A binder at this site has to cover a patch of helical surface made of small, greasy side chains while also satisfying the charged and polar groups around it. Burying the patch pays, but stripping water from a charge without offering it a partner is costly. The target is a bacterial DUF2760 domain-containing protein, and the binder is a nanobody. All structures and binding outcomes here are computed, and none comes from an assay.

Target sequence: MAKSAPSRPVETVEAEPEPVAAPAPEVKNLSEAEALALLGVFQQKGRLIDFLMDDISAYGDAQVGAAARVVQQGCKAALQEHFTIVPVSDEKEGARITVPVGSGSDEFSLVGKISGDAPFSGVLVHKGWKATSVKLPRSLQSDADRLPPIAPAQVELS

Starting nanobody: QVKLEESGGGLVQAGGSLRLSCAASGSIFSVALMGWFRQAPGKEREFVADIITQSGITYYADSVKGRFTIYRDNYKNTVYLQMNSLKPEDTAVYYCNALKMPGMKEYWGQGTQVTVSS

The two are predicted to dock like this:
Amino acid sequence: MAKSAPSRPVETVEAEPEPVAAPAPEVKNLSEAEALALLGVFQQKGRLIDFLMDDISAYGDAQVGAAARVVQQGCKAALQEHFTIVPVSDEKEGARITVPVGSGSDEFSLVGKISGDAPFSGVLVHKGWKATSVKLPRSLQSDADRLPPIAPAQVELS
Amino acid sequence: QVKLEESGGGLVQAGGSLRLSCAASGSIFSVALMGWFRQAPGKEREFVADIITQSGITYYADSVKGRFTIYRDNYKNTVYLQMNSLKPEDTAVYYCNALKMPGMKEYWGQGTQVTVSS
């Protein structure tokens, strides 16, 4: 971020002054590449993209249900391999809770009429989800100006 | 585009065993789920078991749990149904089923008769 306003004058030779320990080249699209790699794991293990990109209204409930079991099983396996997912709150839905102020408050979303001052109390309507560990799949994309595919097209040779 | 060929049906005494086979050919790489249904005379076709081809995770109807085992041979693209402790009520035509993804299209075999005599 260019909040670079030291008021001291900088000499014109600053342009190539010091070989500051040369920073590793910035890898563009790194977060995007990691997101696509994660989608790739979901597609590889659970056919998620196949399912989401299909028009399921064209099929009977039994067929959609069978496909959903494939997707759920594979995507759950992918989630468990790369994340530890737990509820934000251990309280029962419907219980009255007090939302923390400060640290941890970002794990809660207030809905309805918000009045008065923190800390707020209300009914827990959804326990939420959070990750307590994350292990992203490795992205091997080397072309910084090109997004990697989510999953390769498959070509059968005879 | 997926062709399913069943085999292994026949006549067996109660308490006996049979193994059904279903060989898949054609556009098999898109097959996400393979399984078995059965239909007794005058009854609706009912689910027996299936297997997710990629993970090997299986599901069974309650009526066959503990007696039937579904498994897949990845090298032959063949799904098997090992049927043990057979009962007269297992008598039915058994159909192999495959579900393609994407497109959720179902494919069915011709059926193989299983007859369990008391």

The target's nonpolar patch includes Phe51, Ala66, Ala67 and Val70. Around it lie the positive Arg47 and Arg69, the negative Asp50 and Asp54, and the polar Tyr59, Gln63 and Gln73. Numbering runs sequentially along each chain, not by an antibody scheme, and both chains happen to have an Asp50 and a Tyr59.

A script chooses the edits, all of them in the nanobody. Each variant is made from, and compared with, the best design so far, called the parent.

## Variant 1: M104F

Met104, in the binder's CDR3, lies against the target's Phe51, Asp54, Ile56, Tyr59, Val64 and Ala67, and its backbone hydrogen-bonds to Gln63. With phenylalanine there, predicted affinity falls. The ring keeps all the same partners, so the contacts do not explain the drop. A rigid side chain may simply fit less well in these particular surroundings.

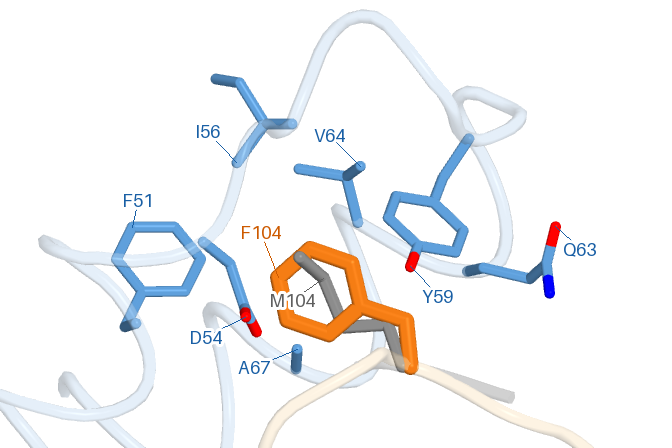
M104F among target Phe51, Tyr59 and Ala67, with the old side chain gray, the new one orange and target residues blue. Only one of the repeated predictions is pictured each time, with dashes for its possible hydrogen bonds; the text counts only contacts that most of the models share.

## Variant 2: Y59D + M101W + K105H

The binder's Tyr59, in CDR2, touches target Arg69 and hydrogen-bonds to Gln73. In CDR3, Met101 meets target Arg47, Phe51, Ala67 and Val70, while Lys105 only grazes Gln63. This variant is a far poorer predicted binder and cannot be placed reliably on the target. Losing the tyrosine ring or crowding position 101 could each be responsible.

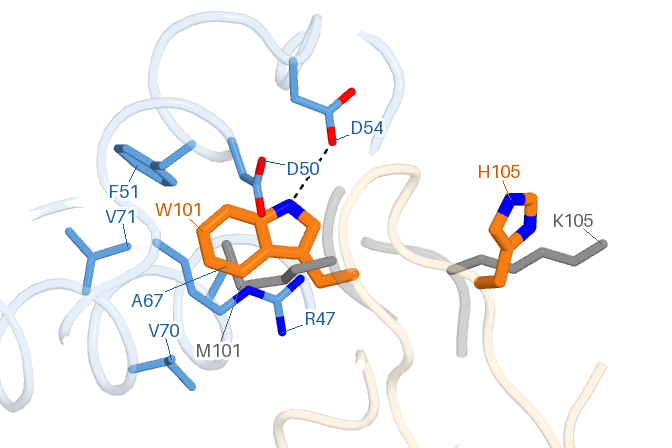
M101W and K105H, shown with target Arg47, Phe51 and Val70.

## Variant 3: D50F + T53A + Y59W

In CDR2, the binder's Asp50 forms a salt bridge with target Arg69, Thr53 brushes Arg47, and Tyr59 contacts Arg69 and Gln73. The variant ranks lower, and its binding geometry is uncertain. Phenylalanine cannot replace a salt bridge, which makes D50F a suspect, though the edits are not separated.

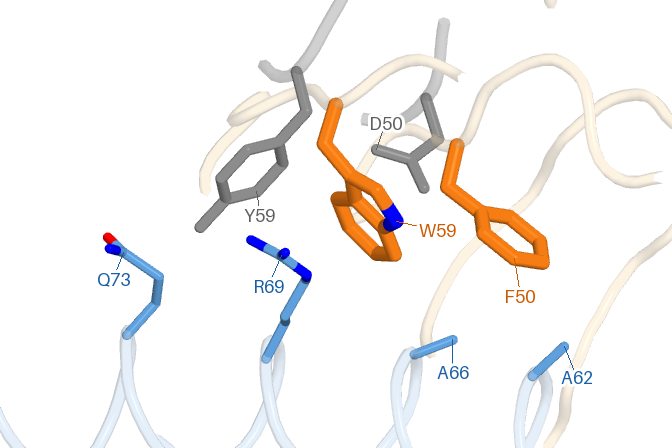
Y59W and D50F near target Arg69 and Gln73.

## Variant 4: D50V + L99Y + E106R

The binder's Asp50 pairs with target Arg69. In CDR3, Leu99 covers target Ala66 and Ala67, and Glu106 rests against Gln63. Predicted affinity decreases sharply, and no dependable pose emerges. Plausibly, valine leaves the arginine unpaired and tyrosine is too large for the space over the alanines.

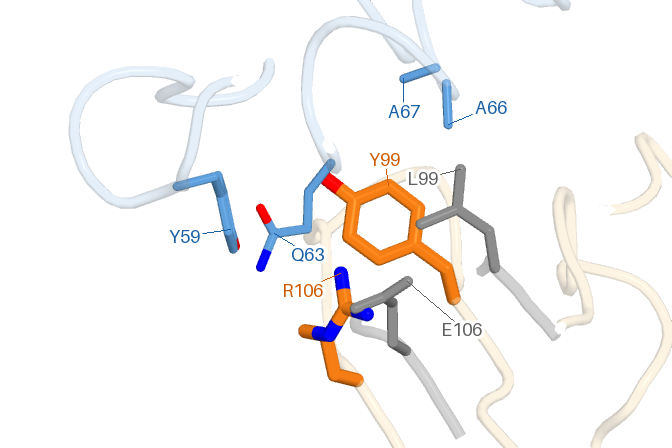
L99Y and E106R with target Gln63, Ala66 and Ala67.

## Variant 5: L99G

This edit removes the binder side chain that covers target Ala66 and Ala67. The variant underperforms badly in silico, with no trustworthy placement on the target. Because the edit stands alone, the loss belongs to position 99. Alanines offer so little side chain that the binder probably must reach in to bury them, and glycine may also loosen CDR3.

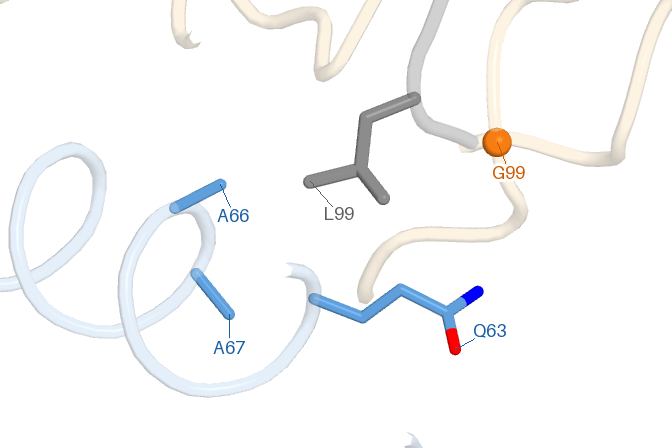
L99G beside target Ala66 and Ala67.

## Variant 6: E106L

The binder's Glu106 touches target Gln63 without forming a salt bridge. With leucine in its place, predicted affinity rises. Leu106 keeps Gln63 and adds Ala62. Elsewhere, the binder's framework Phe37 reaches Ala62, while its Phe47 and Asp50 settle against Arg69. Replacing an unpaired charge with hydrocarbon likely lets the nanobody sit closer to the helix. E106L is carried forward in the new parent.

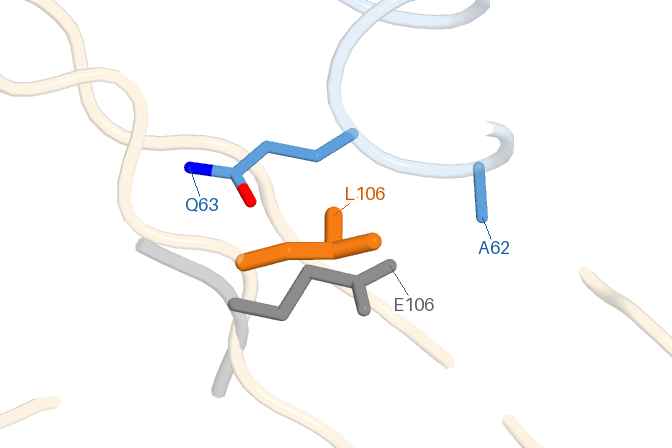
E106L next to target Ala62 and Gln63.

## Variant 7: M101K

The binder's Met101 lies against target Arg47, Phe51, Ala67 and Val70, with a backbone hydrogen bond to Arg47. The lysine variant ranks lower. Lys101 trades these partners for the target's Asp50, without a salt bridge. The loop rearranges: binder Lys100 takes over the bond to Arg47, and Gly103 loses its bond to target Asp54. A positive charge probably sits poorly between an arginine and nonpolar groups.

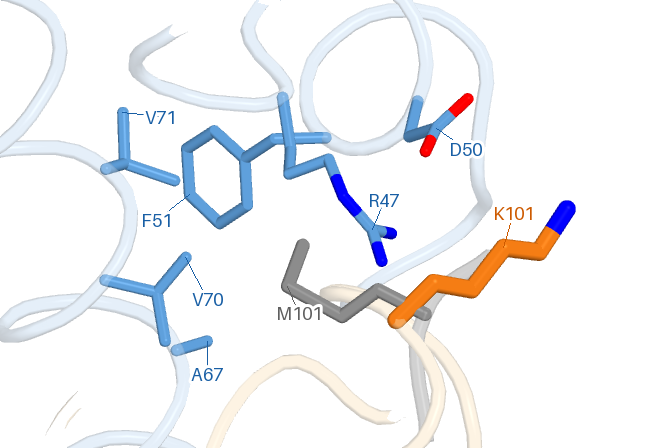
M101K with target Arg47, Asp50, Phe51 and Val70.

## Variant 8: I57G + M101I + M104L

The binder's Ile57, in CDR2, leans on target Gln73, while Met101 and Met104 share Phe51 and Ala67. The result is a poorer predicted binder. Gly57 makes no lasting contact, neither Ile101 nor Leu104 reaches Phe51, and the binder's Phe37 and Phe47 lose their contacts. Branched side chains may lack methionine's reach, although the missing Ile57 could matter as much.

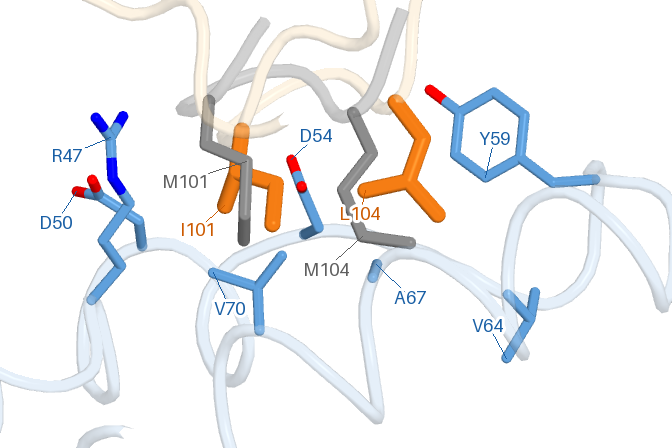
M104L and M101I with target Arg47, Tyr59, Ala67 and Val70.

## Variant 9: A32E + Y59V + G103A

Ala32, in the binder's CDR1, touches target Arg47 and Val70, and the binder's Tyr59 lies along Arg69. Gly103 hydrogen-bonds through its backbone to the target's Asp54 and Tyr59. Predicted affinity falls steeply. Glu32 gains a salt bridge with Arg47 and Ala103 keeps the backbone bonds, but Val59 hardly reaches Arg69, and binder Leu33, Phe37 and Phe47 lose contacts along the helix. The new ion pair apparently cannot make up for the lost packing.

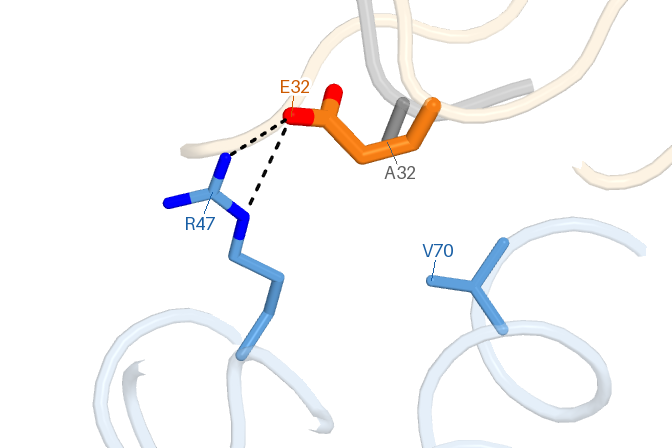
A32E beside target Arg47 and Val70.

## Variant 10: D50T + S55F + Y59G

The binder's Asp50 and Tyr59 both engage target Arg69, and Ser55, also in CDR2, hydrogen-bonds to Gln73. The variant ranks far lower, and its position on the target is unresolved. Taking away both the counter-charge and the ring beside the arginine is a likely cause, though Phe55 also gives up a hydrogen-bonding group.

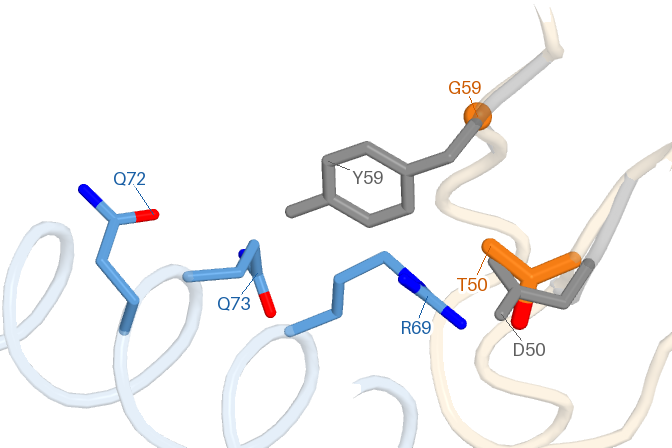
D50T and Y59G near target Arg69 and Gln73, with the variant laid onto the parent's pose.

## Variant 11: F29Y + I57G + Y59V

Phe29, in the binder's CDR1, touches target Gln154, while Ile57 meets Gln73 and Tyr59 meets Arg69. Predicted affinity decreases greatly. Tyr29 shifts to target Glu156, Gly57 and Val59 only skim Gln73, and the binder's Ser55 loses its hydrogen bond there. Shrinking these CDR2 side chains together probably leaves this end of the helix poorly covered.

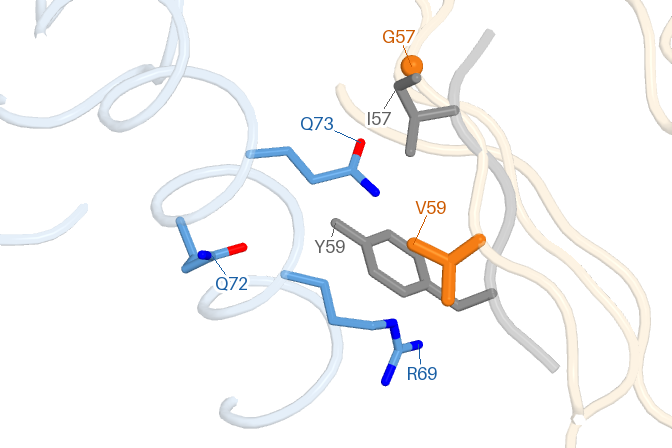
Y59V and I57G with target Arg69, Gln72 and Gln73.

## Variant 12: S30Y + I52Q + G103Y

The binder's Ser30 grazes target Arg47, Ile52 in CDR2 spans Val70 and Gln73, and the Gly103 backbone bonds to the target's Asp54 and Tyr59. This is a much poorer predicted binder. Tyr30 gains nothing, Gln52 keeps only Val70, and Tyr103 keeps only the Asp54 bond. The binder's Ala32, Phe37 and Phe47 also lose contacts. A polar amide may be a poor cover for valine, but the cause is not isolated.

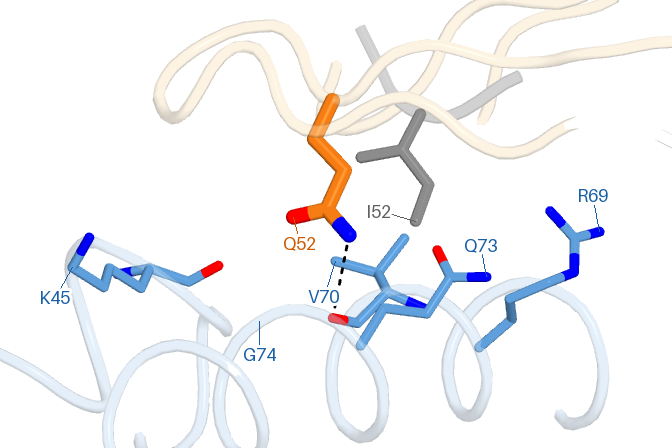
I52Q near target Val70 and Gln73.

## Variant 13: A32I + G103K + M104F

The binder's Ala32 touches target Arg47 and Val70, Gly103 bonds to the target's Asp54 and Tyr59, and Met104 nestles among Phe51, Tyr59 and Ala67. Predicted affinity increases.

Ile32 offers more hydrocarbon to the same partners. Phe104 leaves target Ile56 and gains Asp50 and Val71, and the binder's framework Trp108 reaches Ala62. There are losses too: Lys103 keeps only the bond to target Tyr59, binder Gln54 loses its bond to target Gln44, and Met101 gives up Phe51 and its backbone bond to Arg47.

M104F alone lowered predicted affinity in the starting design, so the ring may need these new surroundings, or the other edits may outweigh its cost. All three edits pass to the new parent.

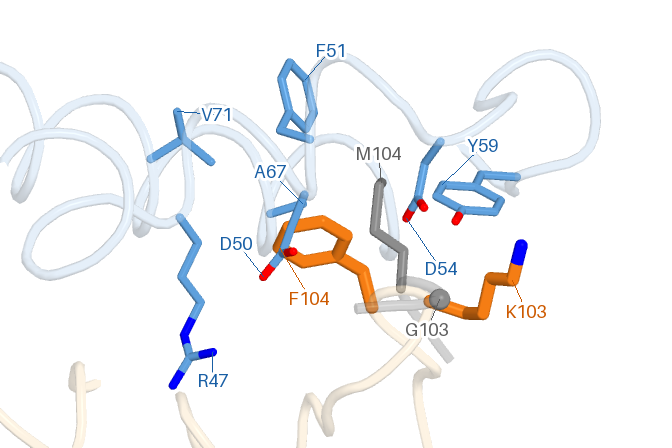
M104F and G103K with target Asp50, Phe51, Tyr59 and Val71.

## Variant 14: I52F + Y59W + M101S

The binder's Ile52 covers target Val70 and Gln73, its Tyr59 flanks Arg69, and Met101 now touches the target's Arg47 and Asp50. The variant underperforms heavily in silico. Phe52 and Trp59 keep their partners, but Ser101 scarcely reaches Arg47. Binder Phe104 picks up Arg47 and loses Val71, and Leu99 loses Ala67. Serine may leave a gap that unsettles CDR3, or the larger rings may push the binder outward.

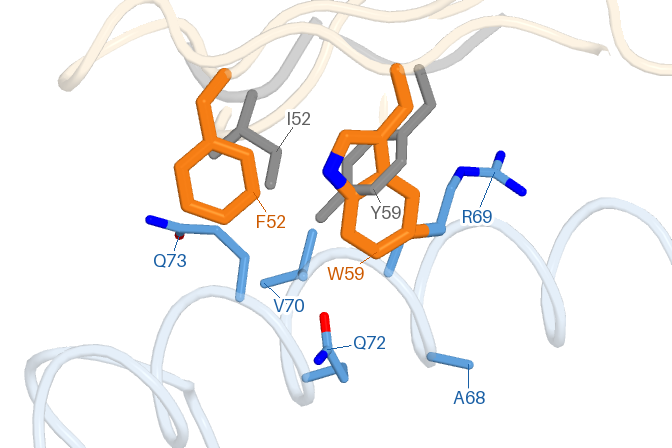
I52F and Y59W with target Arg69, Val70 and Gln73.

## Variant 15: L33I + S55E + L106A

The binder's Leu33, in CDR1, touches target Ala66 and Val70, Ser55 hydrogen-bonds to Gln73, and Leu106 covers Ala62 and Gln63. Predicted affinity falls a long way, and the complex cannot be modelled with confidence. Alanine presumably gives up the leucine's reach at 106, while the altered branching at 33 or the charge at 55 may add to the loss.

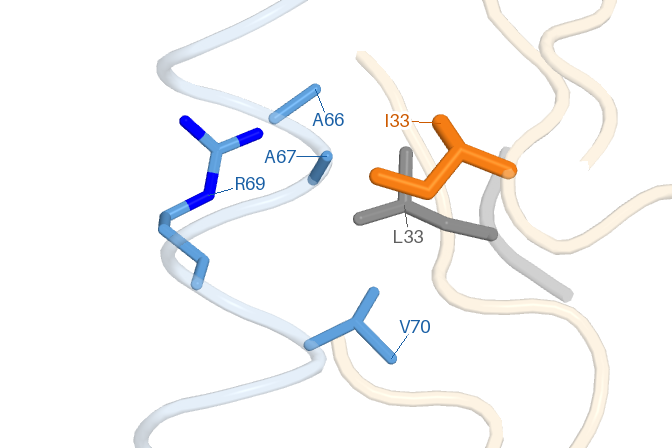
L33I beside target Ala66 and Val70.

## Variant 16: D50A + I52Q + L99I

The binder's Asp50 pairs with target Arg69, Ile52 lies over Val70 and Gln73, and Leu99 covers Ala66 and Ala67. The variant ranks much lower and has no well-defined pose. Every variant that replaces the binder's Asp50 has lost ground, which suggests that the salt bridge matters, although other edits always come with it.

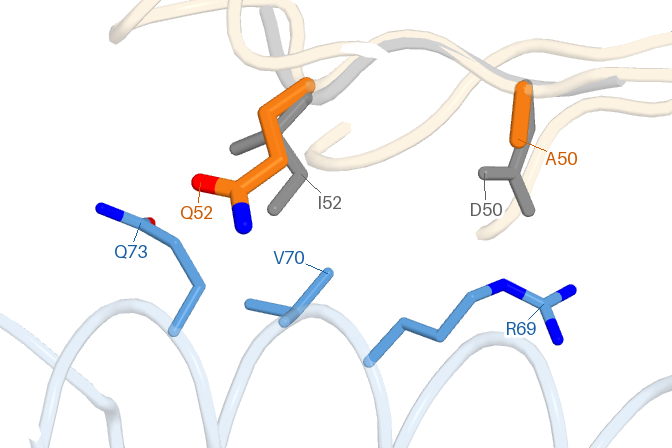
I52Q and D50A near target Arg69 and Val70, with the variant laid onto the parent's pose.

## Variant 17: F29V + S55R + I57K

The binder's Phe29 only brushes target Glu156, while Ser55 and Ile57 both meet Gln73. Predicted affinity is essentially unchanged, and the parent stays. Val29 remains marginal, and Arg55 and Lys57 both keep Gln73. Arg55 adds a hydrogen bond to the backbone of target Lys45 but approaches its positive charge, so the effects may cancel.

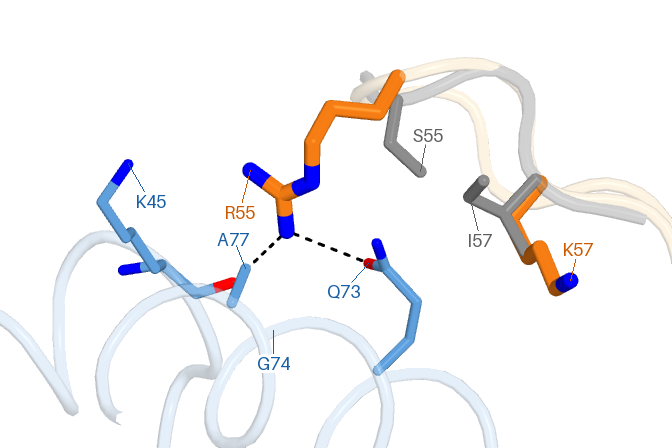
S55R and I57K with target Lys45 and Gln73.

## The final design

The best design is variant 13, carrying A32I + G103K + M104F + E106L. It is a far better predicted binder than the start, and its modelled interface is moderately confident.

Final nanobody: QVKLEESGGGLVQAGGSLRLSCAASGSIFSVILMGWFRQAPGKEREFVADIITQSGITYYADSVKGRFTIYRDNYKNTVYLQMNSLKPEDTAVYYCNALKMPKFKLYWGQGTQVTVSS

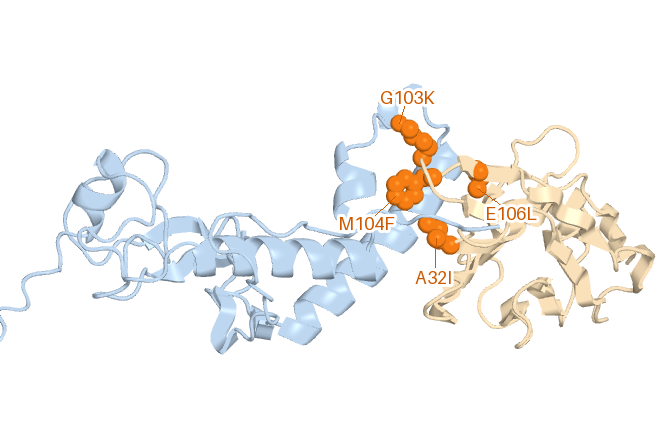
The final complex, with the target pale blue, the binder pale orange and the side chains that differ from the start as orange spheres.

## What this target wants

The predictions favor nonpolar cover along the target helix from Ala62 to Val70. The firmest evidence comes from single edits in the binder: leucine outperforms glycine at 99, over Ala66 and Ala67, and glutamate at 106, beside Ala62. Ile32, Leu33 and Ile52 extend that cover across Val70.

Near target Phe51 and Arg47, the predictions favor large, uncharged side chains: methionine at binder position 101, and methionine or phenylalanine at 104, depending on the neighboring residues. At target Arg69, they favor keeping the binder's Asp50 as counter-charge and its Tyr59 alongside, though that evidence comes from combined edits. Binder positions 55 and 57, by target Gln73, appear to tolerate long, charged side chains.

The predictions argue against lysine at 101, against shrinking the side chains that cover the helix, and against adding a salt bridge at the expense of close packing.